A minibinder for a YbjN domain-containing protein

The target, a YbjN domain-containing protein, is represented by this sequence: MDPRPDENPTDHVKRLLHEAFDTQIPNFASYNLVAGTGIAGSGGLKVIGYRRQPAELVLAPVSSADLRASEAAITINNTNVNQLALLSDGGYEVATSTGRVFRFSIPSRPSIDIHIDDAVTLGALIDQEVDARDFADFMDHFMNTIEGTESFV

The starting binder has 74 residues: SVERAIRAKAQFVTDLLRDFQEKHPGLLDFTLRAKLDVEGRIVELELPVDERKMTLESIKQELIEMMREKLAQQ

Structure prediction before any mutation:
């Protein structure tokens, strides 16, 4: 991936992460993307896709060694979500109907750590403050959508 | 010698950077962190890198100077 002449470094890293997402979930411009980090042993770097209609969350693990897809992405929507929770420190917990649980945070200005060797790490700082706030609004929407679809009839 | 070990570790790090940059040429602004064993002594380094202003050779020289300084403090 070649840098564009007027592209700043944070946009370049974001584009690499977007490409990793696209290799697993072909993106027909339907998802917004943020970078996330696993919490409490729930893995490392992820690209997290989300959209409001239909409400859907996609967790796409990324290898910190090369910023490429490392595991199969997990799609979460009304058919398989069991619980969405905001954790006390600002992270999120998502549980599926099959018993899987994912915990992650969406920092506004993460350092994306790339482990090029056991002894050597590159830290690339990205700015996603606007997108992190939008993700928080999406999660609130997703939680309300689940509650709104449960109760009646 | 310690000086030879310092230069070898600096070369090792810059070789890793070169290999990474060949695979990911767009990452130009980052913080390099390394924890290196220089003849039994551990040196931890943190170097902000801006490849618009620095070359691999200048990065290598910065790493050498940093290791010299850190080892002199031990």

The site centres on an exposed strand edge. Binder residues 31, 33 and 35 form backbone hydrogen bonds with target Gly123, Thr121 and Ala119. Alongside, the binder's first helix covers a hydrophobic patch of target Ile114, Ile116, Val120 and Leu122, while the loop between helix and strand approaches target Pro9 and His12. All structures and binding effects here are computed, not measured, and may be mistaken. Each variant is made from the reference, the best design so far, and compared with it.

L17R/L32K gives a far poorer predicted binder than the starting design. Both leucines originally rest against target Leu122, and the variant has no reliably modelled position on the target. Burying charges at this nonpolar spot is probably costly, though neither swap is tested alone.

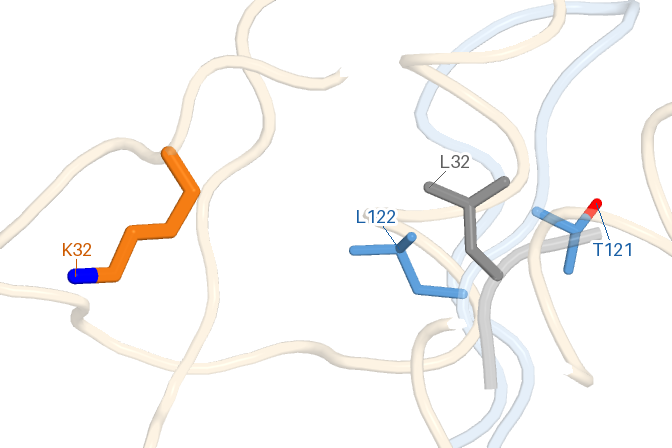
L32K beside target Thr121 and Leu122, with the old side chain gray, the new one orange and target residues blue. Each close-up shows one of several predicted models, with close polar atoms joined by dashes; a bond that most other predictions lack is treated as absent in the text.

F20I/G26S/L27N is predicted to be harmful. Binder Phe20 spans target Ile114, Ile116 and Leu122, whereas the smaller isoleucine reaches only Ile116. In the binder loop, Asn27 gives up the leucine's contact with target Ala124, and Ser26 finds no lasting partner. Reduced hydrophobic coverage is the likely cost.

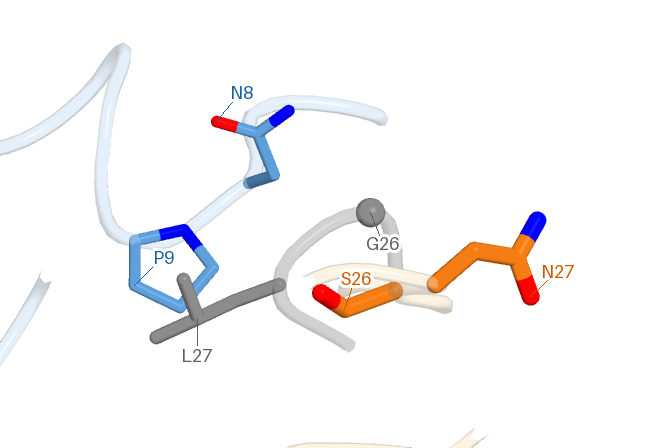
L27N and G26S with target Asn8 and Pro9.

With V13I/L16E/T31N, the predicted harm is large. Binder Val13 and Leu16 normally cover target Val120, and Thr31 pairs with the backbone of target Gly123. The variant's placement is too uncertain to assign new contacts, but Leu16 also lies against target Asp117, which could repel a glutamate.

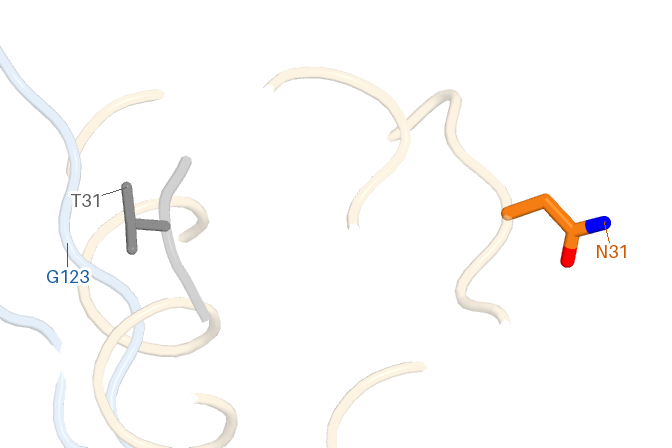
T31N with target Gly123.

E22K/G26E/D29K/R33K is predicted to be harmless but brings no clear gain, so the reference stands. Binder Lys33 preserves the arginine's salt bridge to target Asp113, Lys29 still meets target Pro9, and position 22 stays off the interface. Binder Glu26 gains a salt bridge to target Arg15 but sits near target Glu19, so attraction and repulsion may cancel.

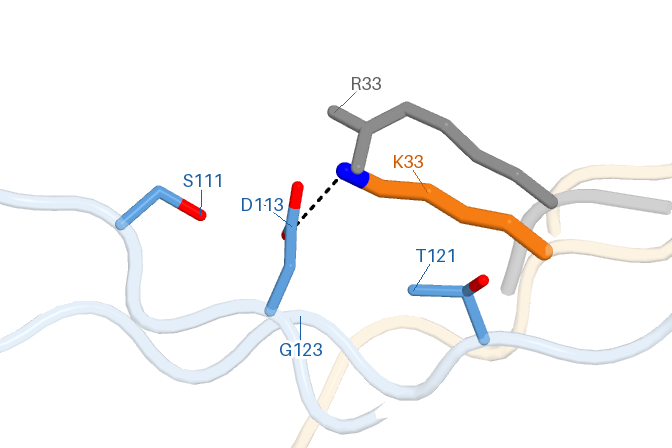
R33K among target Ser111, Asp113, Thr121 and Gly123.

P25H/L32W/R33D makes a much poorer predicted binder, with no dependable bound arrangement. In the reference, these positions touch target Met1, Leu122 and Asp113, respectively. Aspartate would turn the salt bridge with Asp113 into a meeting of like charges, and tryptophan may be too bulky for the leucine's place.

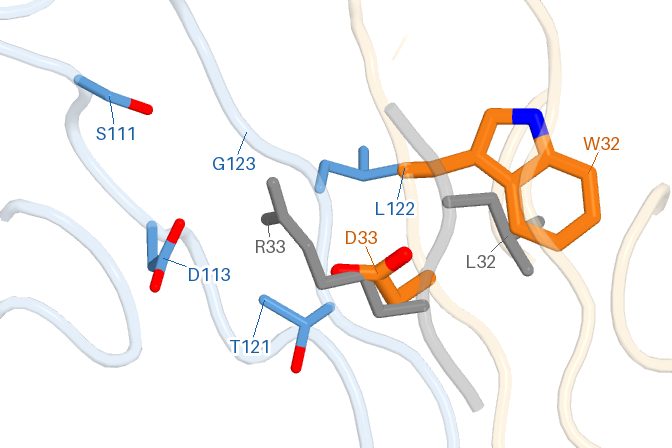
R33D and L32W with target Asp113, Thr121 and Leu122.

H24V/L27T/F30R is also predicted to be very harmful, and its geometry is unresolved. Valine cannot make the side-chain hydrogen bond that binder His24 offers to the backbone of target Asp66. The other swaps put polar or charged groups where binder Leu27 and Phe30 meet target Ala124 and Leu122. Any of these changes could contribute.

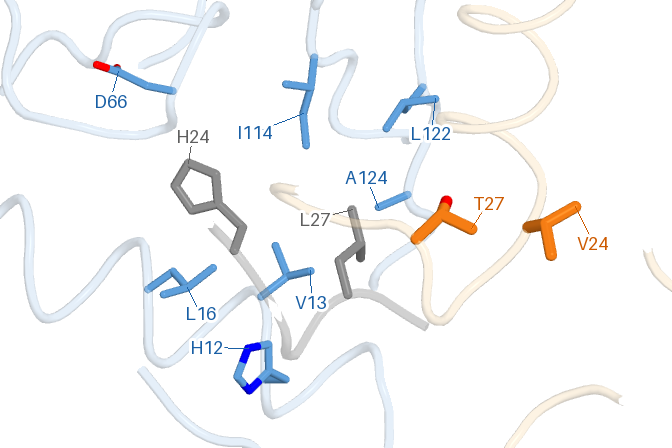
L27T and H24V with target His12, Asp66, Leu122 and Ala124.

L27F/D29N/E51F/Q61E is about neutral for predicted binding and is not kept. Binder Phe27 extends beyond target Ala124 to target His12, Val13 and Ile114, while binder Val13 loses its contact with target Val120. Binder Asn29 stays against target Pro9, and positions 51 and 61 remain unengaged. The gain in the loop may be offset by the loss on the helix.

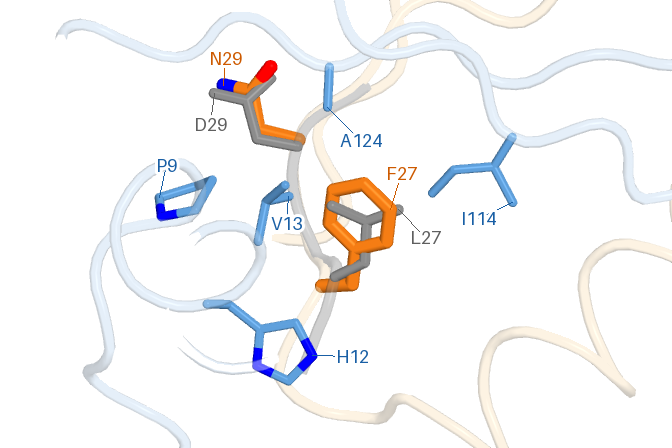
L27F and D29N with target Pro9, His12, Val13, Ile114 and Ala124.

L27P/D29W/T31R/E39G yields a better predicted binder and becomes the reference. Binder Pro27 meets target Pro3 in place of Ala124, and the broad ring of Trp29 covers target His12 as well as Pro9. Binder Arg31 retains the backbone bond to target Gly123, while Gly39 is off the interface. Nearby, binder Lys23 gains a backbone hydrogen bond with target Arg68, and His24 reaches target Leu67. A stiffer loop with more nonpolar surface may explain the gain, but the credit belongs to the set.

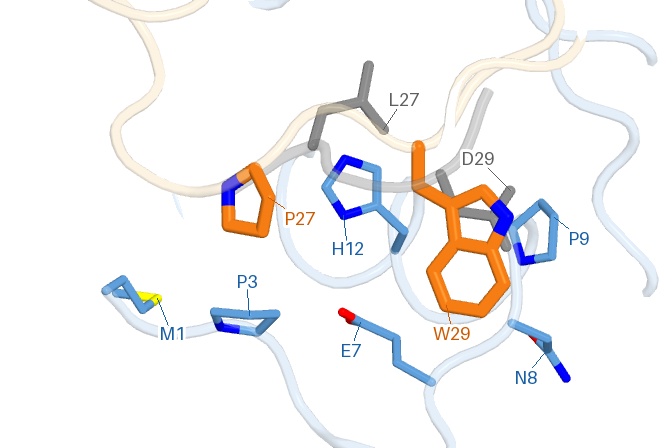
L27P and D29W with target Met1, Pro3, Pro9 and His12.

Against this new reference, P27L/A34V/R52N is predicted to be harmful. Binder Leu27 touches target His12 instead of Pro3, Val34 settles against target Val120, and Asn52 loses a faint contact with target Asp6 and Glu7. The binder shifts, gaining contacts through residues 28 to 30 but losing links from Lys23 and His24 to target residues 66 to 68. Those losses may outweigh the additions.

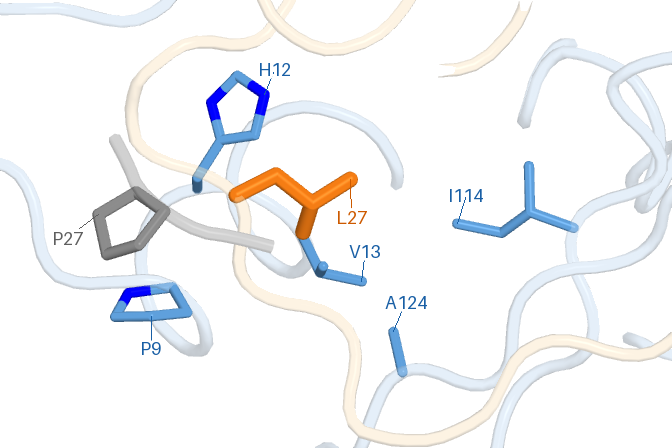
P27L with target Pro9, His12, Val13, Ile114 and Ala124.

G26R/P27L produces a far poorer predicted binder. Binder Arg26 reaches target Pro3 and His12, where glycine had no steady partner, and Leu27 leaves Pro3 for target His12 and Leu16. Yet the binder moves again, separating its Phe12, Lys23 and His24 from target Asp117, Arg68 and Leu67. Proline may matter more for shaping the loop than for its own contacts.

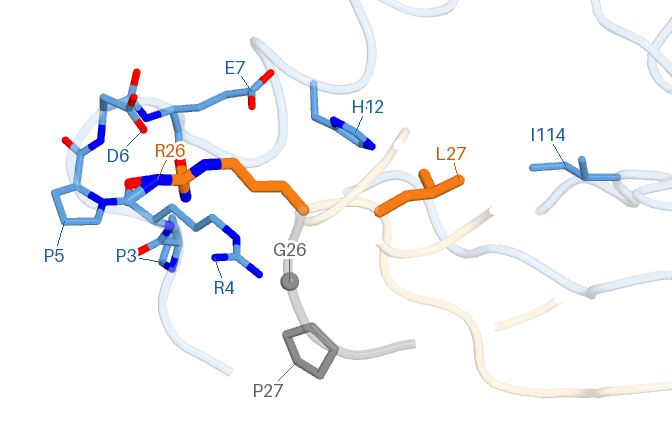
G26R and P27L with target Pro3, His12 and Ile114.

For L28R/L32A/R33E, the prediction is again severe harm. Binder Ala32 only grazes target Leu122, which the leucine covered, and Arg28 loses a slight touch on target His12. Binder Glu33 keeps the backbone bond to target Thr121 but forfeits the salt bridge to Asp113. Strand pairing apparently needs suitable side chains to support it.

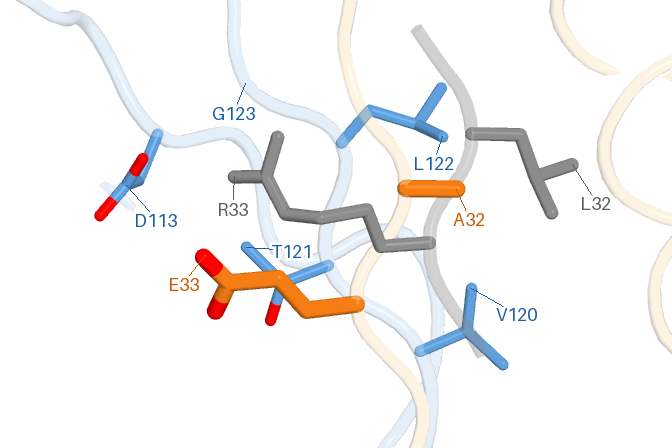
R33E and L32A with target Asp113, Val120, Thr121 and Leu122.

L17N/W29Q/R31H is a much poorer predicted binder, and no trustworthy complex emerges. Polar amides replace the binder leucine on target Leu122 and the tryptophan on target Pro9 and His12, plausibly weakening both patches. Histidine could in principle keep the backbone bond to target Gly123, so its part is unclear.

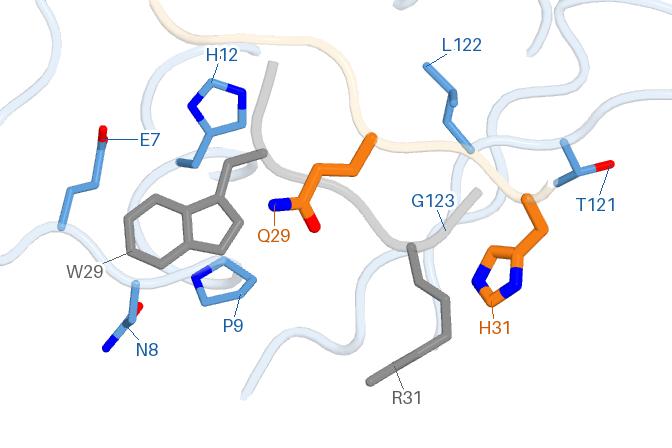
W29Q and R31H with target Pro9, His12, Leu122 and Gly123.

F20V/H24K/F30W/A34Y is predicted to be strongly harmful and leaves the binder's placement uncertain. Valine probably cannot match the reach of binder Phe20 across target Ile114, Ile116 and Leu122, and lysine may disturb the hold of His24 on target Asp66. Larger rings at binder positions 30 and 34 could also crowd target Leu122 and Val120.

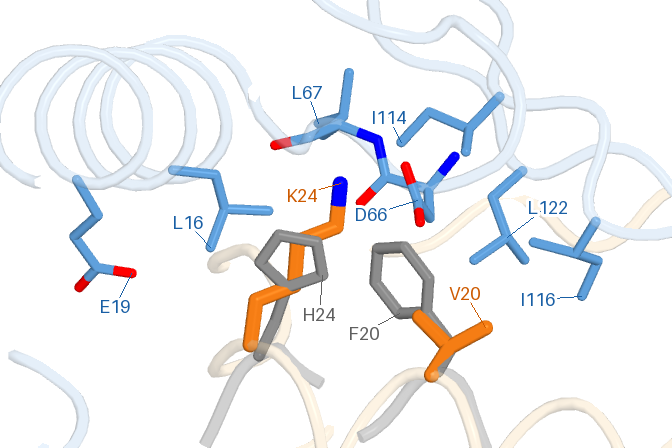
H24K and F20V with target Asp66, Leu67, Ile114, Ile116 and Leu122.

T14V/K35Y is predicted to be helpful, and both swaps enter the reference. Binder position 14 has no steady target contact before or after, and Tyr35 makes the same backbone bond to target Ala119 as the lysine. Binder Leu32 gains a contact with target Val120, but the contacts at the swapped positions do not explain the improvement.

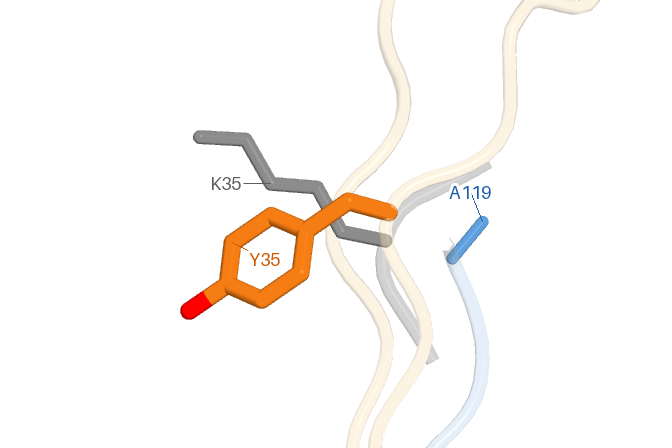
K35Y beside target Ala119.

F30Y/R33K/R52K gives a better predicted binder still and takes over as the reference. Binder Phe30 had come to lie among target Val13, Leu16, Ile114, Leu122 and Ala124. Tyrosine instead lies along target Gly123, Ala124 and Leu125, hydrogen bonding to Ser111 and pairing its backbone with Gly123. As the binder shifts, its Val13 meets target Val120 and its Leu28 meets target His12 and Val13.

There are losses too. Binder Lys33 keeps its backbone bond to target Thr121 without the salt bridge to Asp113, Lys52 is clear of the target, and the helix gives up some contacts with target Asp66 and Ile116. The tyrosine hydroxyl plausibly favors the new seating, although its effect is not isolated.

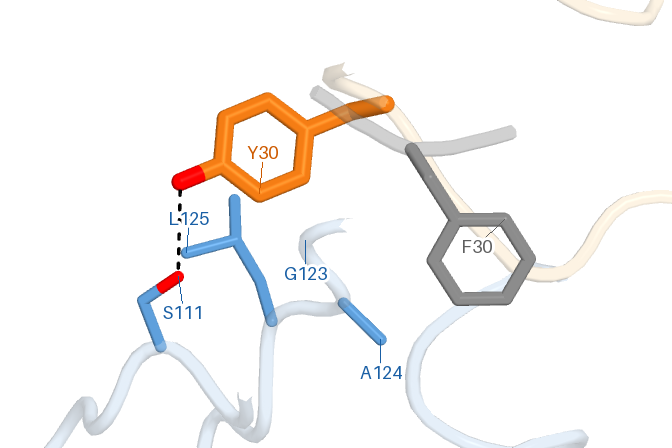
F30Y with target Ser111, Gly123, Ala124 and Leu125.

L28T/Y30Q/L32M/K33T is predicted to do great harm. Binder Thr28 only brushes the leucine's partners, target His12 and Val13. Binder Gln30 bonds to the backbone of target Leu125 but lacks the ring's packing and the bond to Ser111. Binder Met32 touches target Val120 as well as Leu122, and Thr33 stays paired with target Thr121. Since the strand pairing survives, lost side-chain contacts are a likely cause.

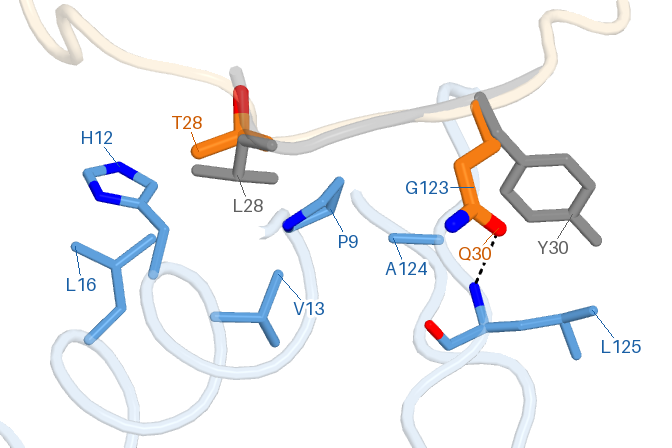
Y30Q and L28T with target His12, Val13, Gly123, Ala124 and Leu125.

E22K/P27L/W29V/R31T results in a far poorer predicted binder. In the current reference, binder Arg31 forms a salt bridge with target Asp113, which threonine cannot supply. Binder Leu27 exchanges the proline's backbone bond to target His12 for contacts with target Leu16 and Ile126, and the rearranged loop draws Leu28 off target His12 and Val13. Binder Val29 still touches target Leu122, as the tryptophan does, and Lys22 merely skims target Pro3. Both the lost charge pair and the altered loop may matter.

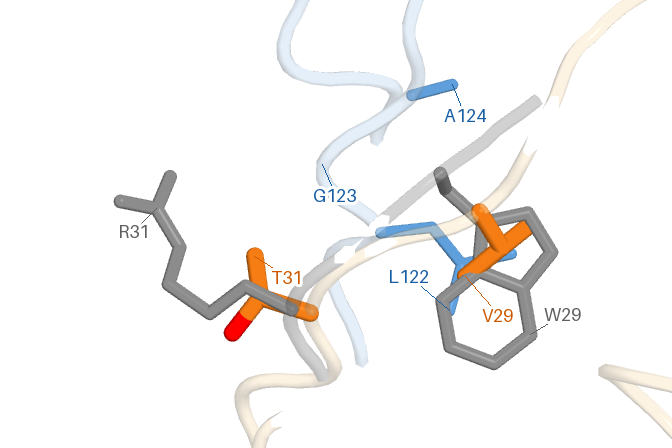
R31T and W29V with target Leu122, Gly123 and Ala124.

Y30F/K52M/E62Q is predicted to be harmful and is set aside. Without the hydroxyl, binder residue 30 loses its bond to target Ser111 and returns toward target Val13, Ile114 and Leu122. The binder shifts, restoring the bond from His24 to target Asp66 but losing contacts of its Val13, Phe20 and Leu28. Positions 52 and 62 remain off the interface, which supports, without proving, a role for the hydroxyl.

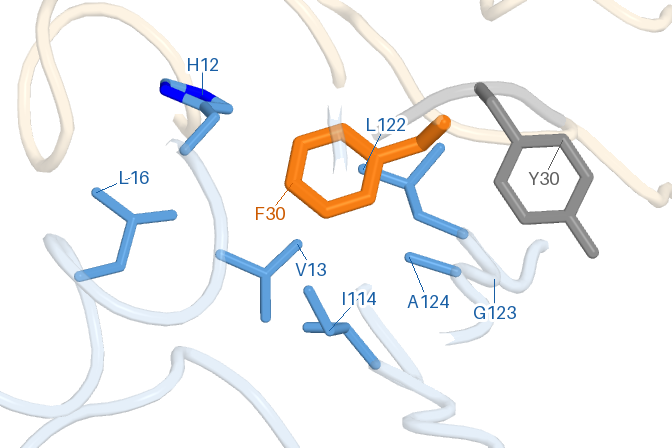
Y30F with target Val13, Ile114, Leu122, Gly123 and Ala124.

The best design overall carries T14V/L27P/D29W/F30Y/T31R/R33K/K35Y/E39G/R52K and is a far better predicted binder than the start, with a confidently modelled interface. Its sequence is: SVERAIRAKAQFVVDLLRDFQEKHPGPLWYRLKAYLDVGGRIVELELPVDEKKMTLESIKQELIEMMREKLAQQ

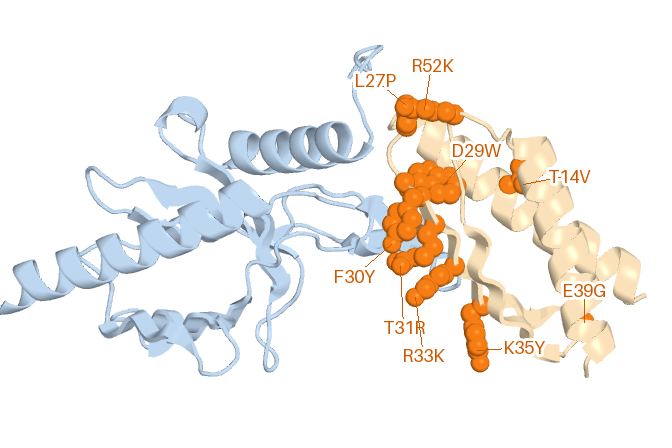
The final complex, with the target pale blue, the binder pale orange and side chains that differ from the start as orange spheres.

For this target, the predictions favor a binder strand paired with target Ala119, Thr121 and Gly123 and backed by hydrophobic side chains. Binder Val13 and Leu16 cover target Val120, Leu17 and Leu32 meet target Leu122, and the ring of Phe20 extends to target Ile114 and Ile116. On the binder strand, they favor tyrosine at 30 for target Ser111 and a positive residue within reach of target Asp113, finally Arg31. In the binder loop, they favor proline at 27, leucine at 28 and tryptophan at 29. Binder Val14 and Tyr35 are favored as a pair, for unclear reasons.

The changes to avoid, all inferred from combined swaps, are charged, polar or much smaller side chains over the hydrophobic patch, acids at binder position 33 near target Asp113, and a return from proline to leucine at 27. Added contacts in the loop are no assurance of better predicted binding when they cost contacts elsewhere.